Q: The target is an alkyl sulfatase C-terminal domain-containing protein from Paraglaciecola, numbered sequentially like the binder. Target sequence: MKRASFISIDDEDVDLILSFALEDEALGVRSLILMRTPKFESLVIEEERGVRVSLEGQETDEEDSMLVRVTLSSKDIEIATMTGIYKVDLSKVGKAELDSVYPFLQKMNFDNKFEISHA
The binder is a nanobody, the first parent sequence. Starting sequence: QVQLQESGGGLVQPGGSLRLSCAASGSTSNLRPLGWYRQDPGKGRELVALIIRFGFTLYAGSVKGRFTISRDNAKNTVYLEMSSLKPEDTAVYYCNAIVRLSSRDEVDFWGQGTQVTVSS

Predicted structure:
Amino acid sequence: MKRASFISIDDEDVDLILSFALEDEALGVRSLILMRTPKFESLVIEEERGVRVSLEGQETDEEDSMLVRVTLSSKDIEIATMTGIYKVDLSKVGKAELDSVYPFLQKMNFDNKFEISHA
Amino acid sequence: QVQLQESGGGLVQPGGSLRLSCAASGSTSNLRPLGWYRQDPGKGRELVALIIRFGFTLYAGSVKGRFTISRDNAKNTVYLEMSSLKPEDTAVYYCNAIVRLSSRDEVDFWGQGTQVTVSS
Repeated sequence: MKRASFISIDDEDVDLILSFALEDEALGVRSLILMRTPKFESLVIEEERGVRVSLEGQETDEEDSMLVRVTLSSKDIEIATMTGIYKVDLSKVGKAELDSVYPFLQKMNFDNKFEISHA
Repeated sequence: QVQLQESGGGLVQPGGSLRLSCAASGSTSNLRPLGWYRQDPGKGRELVALIIRFGFTLYAGSVKGRFTISRDNAKNTVYLEMSSLKPEDTAVYYCNAIVRLSSRDEVDFWGQGTQVTVSS
């Protein structure tokens, strides 16, 4: 389980971005990014709509990068895609940042494209 | 301040392939998203494919699985590789780029277009 140094939320009308700055021995920080762009989704089919997940420095298949489920607890978050799971330790993340995660996930999930659960 | 030049269009038989290129010049550091639209005469432009932030791609349903969008950042060029072409893919293809001026202000740039004709 990798530990996040901090969380970043970008809530612009065009882009919805949730980032975890994961501690990395070689790079110092490696970003895990959840991103959605509702503006452009009206121009594509339903299967292309949803939250995309990317880990910095990792090549991803578009279909394989789609978010399926998020499980949030007091100490960690599990992010499941079609083919993988990212488990993130949140013990270093401040309370204000943590309190913003769930509401933002709900905003990203305005049309129920993934499951959100509390463990 | 940004200019887009498309190339690679032409006449091709059904089932054939083409590669479109869009070279960007000018103040190009913040070109996002980059993509392709197409248009029949007298109709509006429809999305074909986009590259958005963090390298993610979006495709129109009619082209998914047949077309591939990619970008060469060193050359400031975006490509559309089209395969299994059908007569209904016949259109003028336009490259589009967006420059973000501020967190909520964006400007669209369009190329002049390149004709793709799929005919037996």
Every structure and binding outcome discussed here is computed, not measured. Take F56D in CDR2 together with E106Y in CDR3. Does this mutant weaken or strengthen the association of the binder with the target?

A: It is predicted to weaken it, so the parent sequence stays. In the parent, the binder's Phe56 lies against the target's Met35, Arg52, Val53 and Ser54, while Glu106 forms a salt bridge with the target's Lys39. The model places neither new side chain reliably. A likely problem is that a small, charged aspartate cannot replace phenylalanine's broad aromatic surface, but the paired edits leave the blame unassigned.

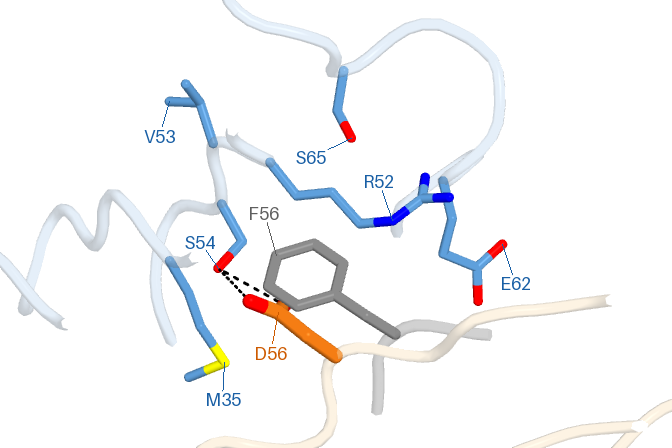
Close-up of F56D, with the old side chain in gray, the new one in orange, and the target's Met35, Arg52, Val53, Ser54, Glu62 and Ser65 in blue. The close-ups each come from a single predicted structure, whose polar contacts are dashed; the description keeps to bonds found in a majority of the models.

Q: Next, P33A in CDR1 is paired with E106Y in CDR3. Does the pair leave the binding affinity of the binder intact?

A: No, affinity is predicted to increase, and both edits enter the parent sequence. Ala33 keeps Pro33's contact with the target's Phe40. Tyr106 gives up the salt bridge to Lys39, but hydrogen-bonds to the target's Glu12 and rests on Asp13 and Val14. Elsewhere, the binder's Arg32 gains a salt bridge with Glu12, and Ile52 and Leu58 now reach Phe40. Plausibly, neutral tyrosine suits this acidic patch better than glutamate, though the two edits are not separated.

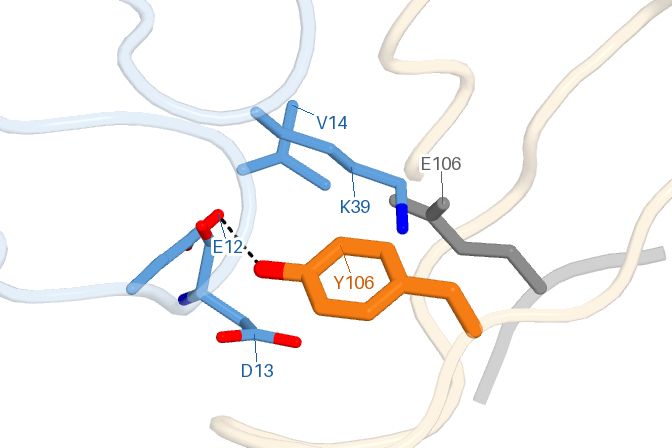
Close-up of E106Y, with the target's Glu12, Asp13, Val14 and Lys39.

Q: Could L50D, at the start of CDR2, with Y106Q in CDR3, give the binder a tighter hold on the target?

A: No, a much looser hold is predicted, and the parent sequence is kept. Leu50 had been resting on the target's Phe40, and Tyr106 had its hydrogen bond to Glu12 and its contacts with Asp13 and Val14. Neither replacement has a dependable modelled position. A charged aspartate is probably a poor partner for greasy Phe40, but the glutamine may also contribute.

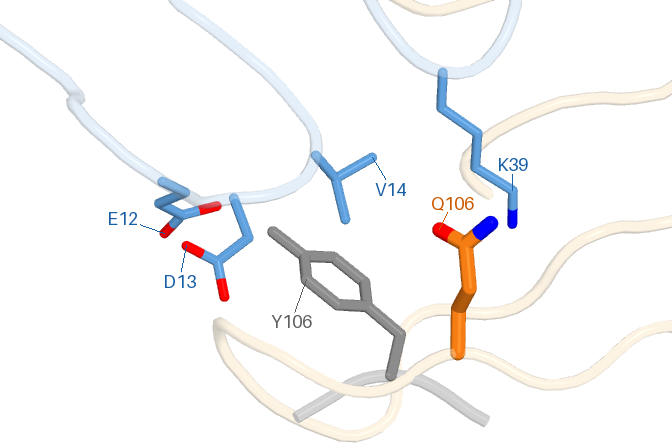
Close-up of Y106Q, with the target's Glu12, Asp13, Val14 and Lys39.

Q: Now a single edit in CDR2, I52L. Does this mutant weaken or strengthen the association?

A: It strengthens it, according to the prediction, and I52L joins the parent sequence. Leu52 touches the same target residues as Ile52 did: Met35, Thr37 and Phe40. Nearby, the binder's Phe56 gains Ile33, while Arg53 and Phe54 lose their contact with Met35. Leucine keeps the size and greasiness of isoleucine and differs only in its branching, so the contacts do not really explain the gain.

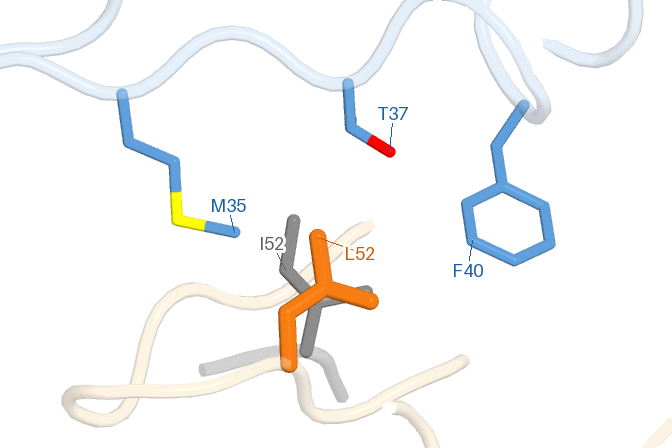
Close-up of I52L, with the target's Met35, Thr37 and Phe40.

Q: R32Y in CDR1 and F56W in CDR2 come together. Do they leave binding affinity intact?

A: No, affinity is predicted to drop sharply, and the parent sequence stands. Arg32 had a salt bridge with the target's Glu12. Phe56 had been nestled among Ile33, Met35, Arg52, Val53, Ser54 and Asp64. The model is unsure where either new side chain goes. Tyrosine lacks arginine's positive charge, and tryptophan may be too bulky for the space phenylalanine fills; the pair cannot say which matters more.

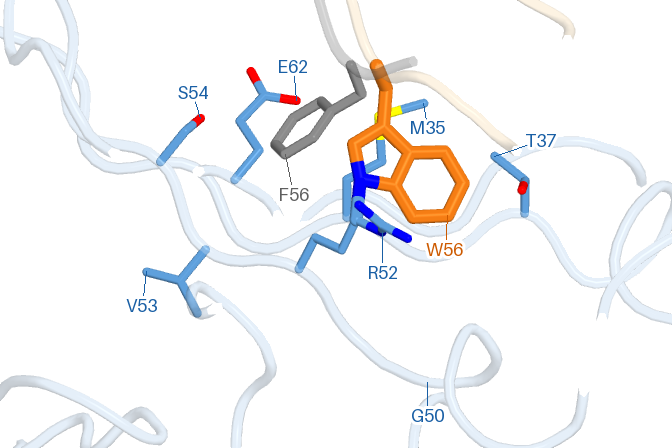
Close-up of F56W, with the target's Met35, Thr37, Gly50, Arg52, Val53, Ser54 and Glu62.

Q: Could S103A, in CDR3, give the binder a tighter hold?

A: No, the hold is predicted to stay about the same, and the edit is not carried forward. Ser103 has no lasting contact with the target in the parent, and Ala103 merely grazes Glu12 and Asp13. With so little at stake here, a small change in side chain would be expected to matter little.

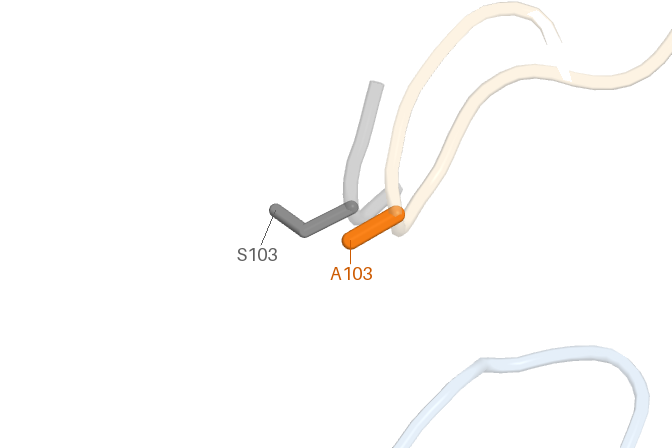
Close-up of S103A, where no target residue is close enough to be drawn.

Q: F54G strips a CDR2 side chain down to nothing. Does it weaken or strengthen the association?

A: It is predicted to weaken it greatly, so Phe54 remains. That phenylalanine lies against the target's Ile17 and Ile33, and the position of Gly54 is uncertain in the model. Because this edit stands alone, the predicted loss belongs to it. Glycine has no side chain with which to cover those two isoleucines, which probably accounts for the damage.

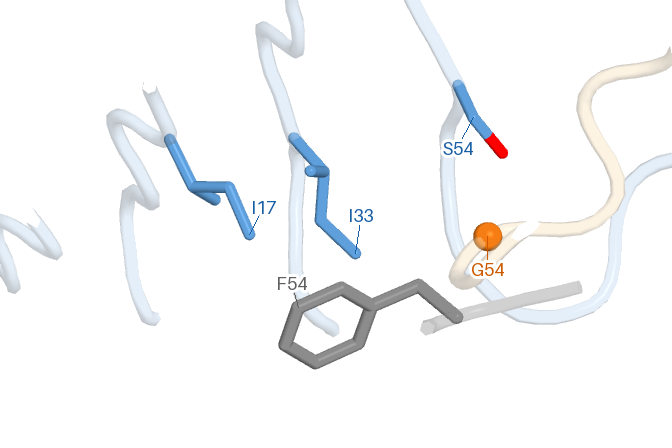
Close-up of F54G, with the target's Ile17, Ile33 and Ser54.

Q: Consider R32D in CDR1 with R100L in CDR3. Is affinity left intact?

A: No, a large drop is predicted, and the parent sequence is unchanged. Both arginines had salt bridges with the target's Glu12. Asp32 now sits near Asp15, another negative charge, while Leu100 moves onto Val14, Lys39 and Phe40. The whole binder shifts, and Arg53 loses its salt bridges with Asp10 and Glu12. Repulsion between like charges is a reasonable suspect, although this pair alone does not clear R100L.

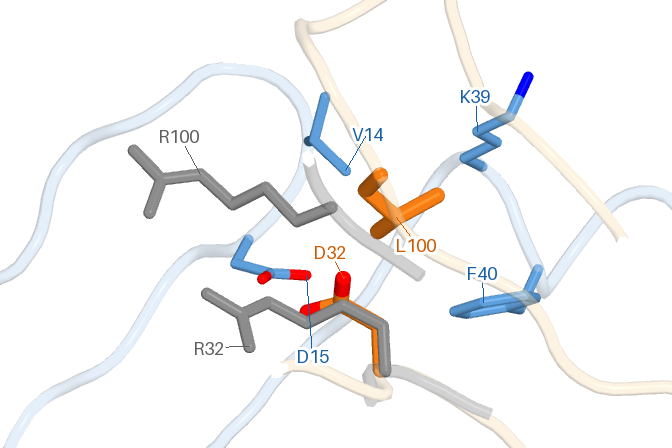
Close-up of R32D and R100L, with the earlier binder laid onto the new pose and the target's Val14, Asp15, Lys39 and Phe40 drawn.

Q: Could R32S and A33Y, neighbors in CDR1, give a tighter hold?

A: No, a far looser hold is predicted, and neither edit is kept. Ser32 makes no stable contact in place of Arg32's salt bridge with Glu12. Tyr33 does add to Ala33's contact with Phe40, touching Val14 and hydrogen-bonding to Asp15. Yet Arg53 loses its salt bridge with Glu12, and Leu58 comes away from Phe40. Perhaps the larger tyrosine disturbs its surroundings, but losing the arginine's charge could be equally important.

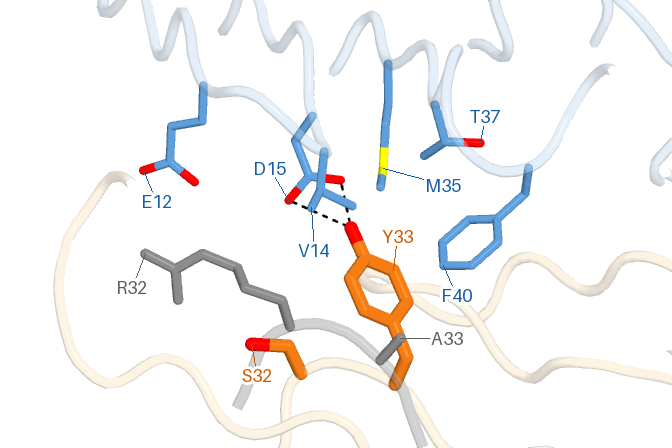
Close-up of R32S and A33Y, with the target's Glu12, Val14, Asp15, Met35, Thr37 and Phe40.

Q: Y59W, at the end of CDR2, is combined with Y106F in CDR3. Does this mutant weaken or strengthen the association?

A: It does neither, by prediction, and the parent sequence is retained. Residue 59 only skims the target, near Val44 and Glu48 as tyrosine and near Val44 as tryptophan. Phe106 loses Tyr106's hydrogen bonds to Glu12 and to the backbone of Asp13, but still rests on Glu12, Asp13 and Val14. The ring may therefore matter more at 106 than the hydroxyl, unless the partner edit hides a cost.

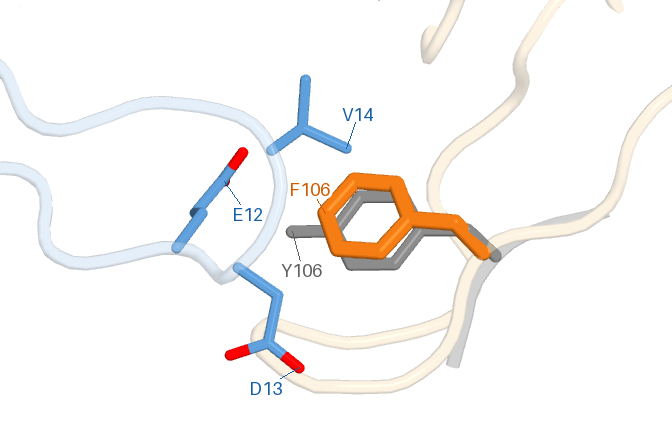
Close-up of Y106F, with the target's Glu12, Asp13 and Val14.

Q: Does A33I in CDR1, together with F54W in CDR2, leave affinity intact?

A: No, affinity is predicted to fall heavily, and both edits are dropped. Ile33 keeps Phe40 and adds Val14; Trp54 still covers Ile17 and Ile33 of the target. The losses are elsewhere: Leu52 and Leu58 let go of Phe40, and Arg53 loses its salt bridge with Glu12. Both new side chains are larger, so crowding is a fair guess, without showing which one causes it.

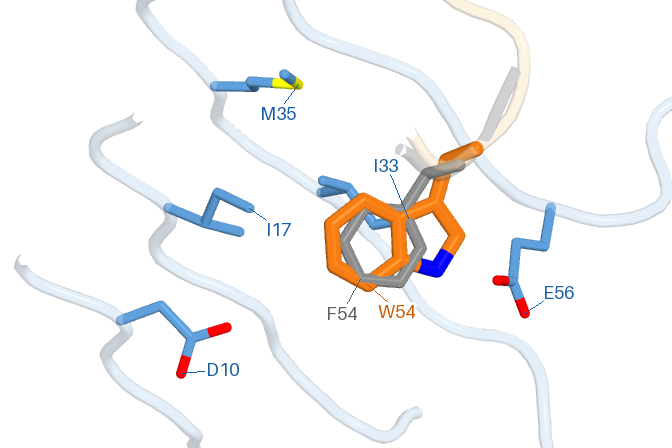
Close-up of F54W, with the target's Asp10, Ile17, Ile33, Met35 and Glu56.

Q: Could R53W in CDR2 and I98Y in CDR3 together give a tighter hold?

A: No, the predicted hold is much looser, and the parent sequence stays. Arg53 had salt bridges with the target's Asp10, Glu12 and Asp15; Trp53 instead lies against Ile17 and Met35. Tyr98 keeps Ile98's contact with Phe40 and adds Lys39. Tryptophan carries no positive charge to answer those acids, which likely hurts, though I98Y is not ruled out as a contributor.

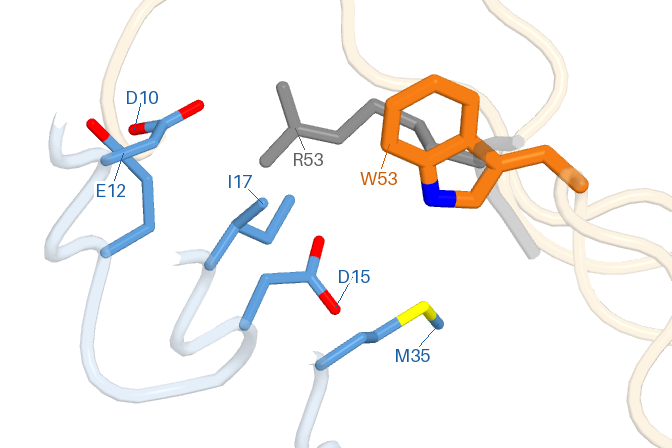
Close-up of R53W, with the target's Asp10, Glu12, Asp15, Ile17 and Met35.

Q: L50R and L52N both alter CDR2. Does the mutant weaken or strengthen the association?

A: It is predicted to weaken it severely, and both leucines stay. In the parent, Leu50 meets the target's Phe40, and Leu52 meets Met35, Thr37 and Phe40. The model gives no trustworthy position for Arg50 or Asn52. Placing a charged and a polar side chain against a largely greasy surface probably costs binding, but the individual shares are unknown.

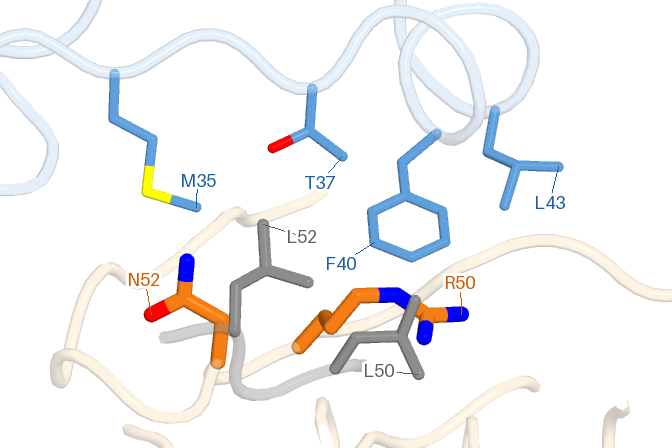
Close-up of L50R and L52N, with the target's Met35, Thr37, Phe40 and Leu43.

Q: F54H in CDR2 comes with I98F in CDR3. Is affinity left intact?

A: No, affinity is predicted to increase, and the parent sequence takes up both edits. His54 still lies on the target's Ile17 and Ile33 and adds a hydrogen bond to Glu56. Phe98 keeps Phe40 and also reaches Val14 and Lys39. Tyr106 gives up its contacts with Asp13. Histidine offers both a ring and polarity, which may suit a site with isoleucines beside a glutamate; how much Phe98 adds is unresolved.

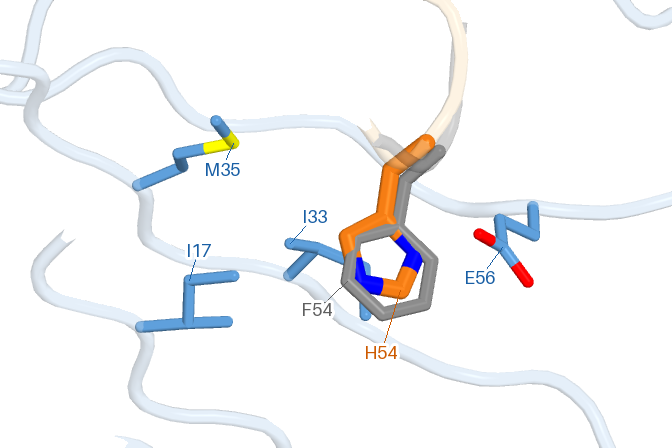
Close-up of F54H, with the target's Ile17, Ile33, Met35 and Glu56.

Q: Could L58F in CDR2, with Y106F in CDR3, give a tighter hold?

A: No, a far looser hold is predicted, and the parent sequence stays. Phe58 touches Val44 and Arg52 as well as Leu58's partner, Phe40. Phe106 keeps Val14 but loses the hydrogen bond to Glu12, and His54 loses Ile17. Since Y106F was tolerated in an earlier parent, the bulkier Phe58 is the likelier culprit, though not a proven one.

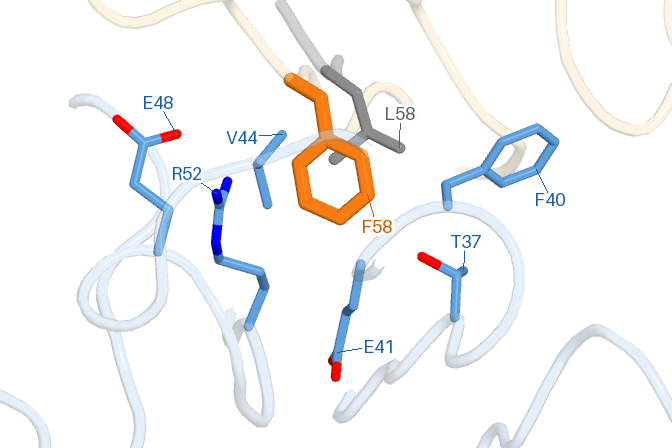
Close-up of L58F, with the target's Thr37, Phe40, Glu41, Val44, Glu48 and Arg52.

Q: R100L and D105E both lie in CDR3. Does this mutant weaken or strengthen the association?

A: Neither, by prediction, and neither edit is adopted. Leu100 gives up Arg100's salt bridge with the target's Glu12 and only brushes that residue. Residue 105 has no steady contact either way. The salt bridge at 100 thus looks dispensable, perhaps because other arginines also answer the acidic patch. That points back to R32D as the likelier fault in the earlier pair with R100L.

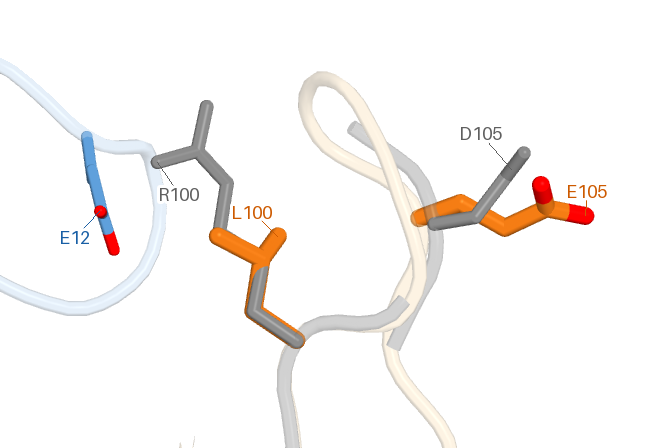
Close-up of R100L and D105E, with the target's Glu12.

Q: Do Y59F in CDR2 and R100H in CDR3 leave affinity intact?

A: Yes, affinity is predicted to be essentially intact, and the parent sequence is kept. Phe59, like Tyr59, makes only slight contact with the target's Val44. His100 loses the salt bridge with Glu12 and retains just a light touch. Both positions appear to contribute little, which fits the earlier results with Trp59 and Leu100.

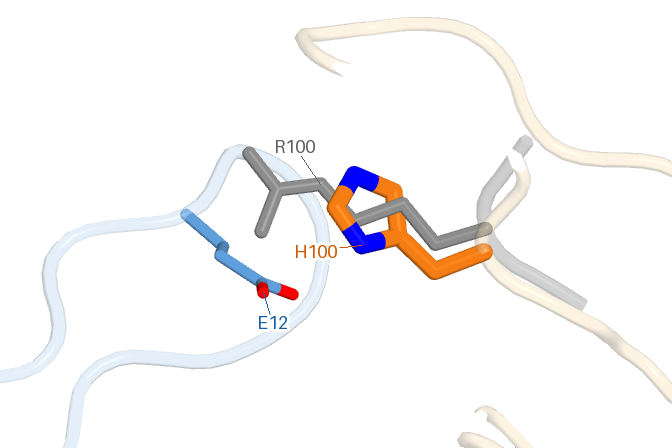
Close-up of R100H, with the target's Glu12.

Q: Could L58K in CDR2 and R100K in CDR3 give a tighter hold?

A: No, a much looser hold is predicted, and both edits are left out. Lys100 preserves the salt bridge with Glu12. Lys58 still touches Phe40, but its positive charge lies near the target's Arg52, and Thr57 loses its backbone hydrogen bond to that arginine. Position 100 has tolerated other changes, so charge repulsion at 58 is the more probable cause.

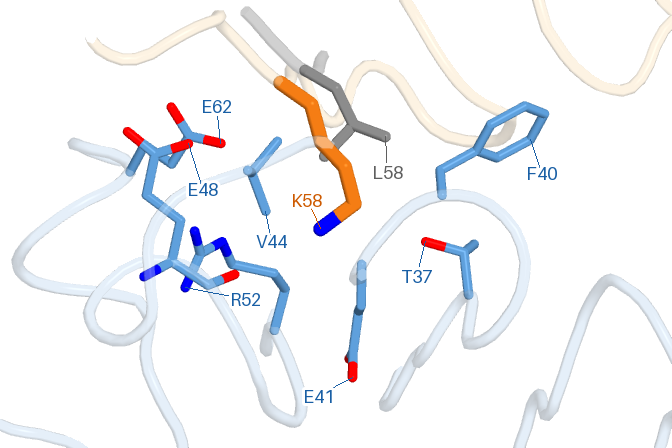
Close-up of L58K, with the target's Thr37, Phe40, Glu41, Val44, Glu48, Arg52 and Glu62.

Q: L50A and F56D both fall in CDR2. Does the mutant weaken or strengthen the association?

A: It is predicted to weaken it greatly, so the parent sequence stands. Leu50 had covered Phe40, and Phe56 had touched Ile33, Met35, Arg52, Ser54 and Asp64. Neither new side chain is placed with confidence. Both edits remove greasy surface, a likely reason for the loss, but their effects cannot be separated.

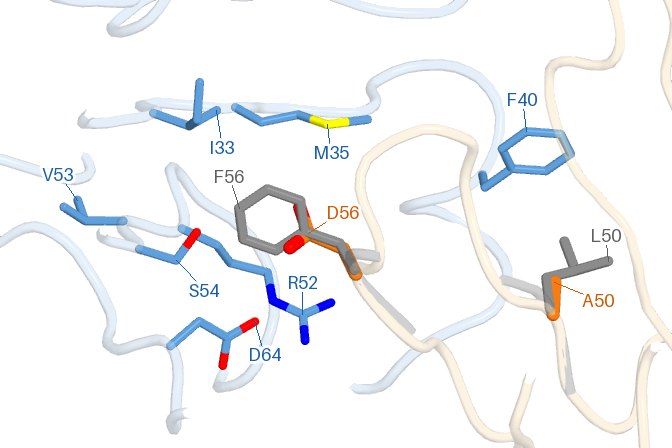
Close-up of L50A and F56D, with the mutant laid onto the parent's pose and the target's Ile33, Met35, Phe40, Arg52, Val53, Ser54 and Asp64 drawn.

Q: Which design is the best overall, and what does this target want from a binder?

A: The best is the parent sequence as it now stands, carrying P33A, I52L, F54H, I98F and E106Y. It is predicted to bind far better than the start, with moderate confidence in its modelled interface. Final sequence: QVQLQESGGGLVQPGGSLRLSCAASGSTSNLRALGWYRQDPGKGRELVALILRHGFTLYAGSVKGRFTISRDNAKNTVYLEMSSLKPEDTAVYYCNAFVRLSSRDYVDFWGQGTQVTVSS

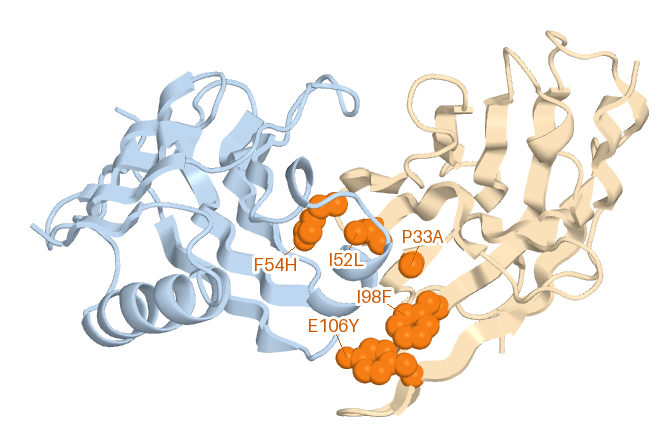
The whole final complex, with the target in pale blue, the binder in pale orange, and the side chains that differ from the start as orange spheres.

A: The predictions favor a greasy CDR2 facing the target's Phe40, Met35 and Ile33. Leucine is preferred at 50, 52 and 58. At 50, alanine, aspartate and arginine all appear in losing pairs; at 58, so do phenylalanine and lysine. Phe56 also seems best kept, since both aspartate and tryptophan accompany losses. Position 54 needs a side chain: glycine alone is predicted to be very harmful, while histidine arrives in a winning pair and tryptophan in a losing one.

Against the acidic patch of Asp10, Glu12 and Asp15, the predictions favor arginine at 32 and 53, though every replacement tried there came with another edit. A small residue looks best at 33, where alanine is in a winning pair and tyrosine and isoleucine in losing ones. Phenylalanine is favored at 98 and an aromatic ring at 106, both with that same doubt. Positions 59, 100, 103 and 105 appear forgiving. The main things to avoid are negative charge facing the acids, polar or charged side chains facing Phe40, and extra bulk where the fit is already close.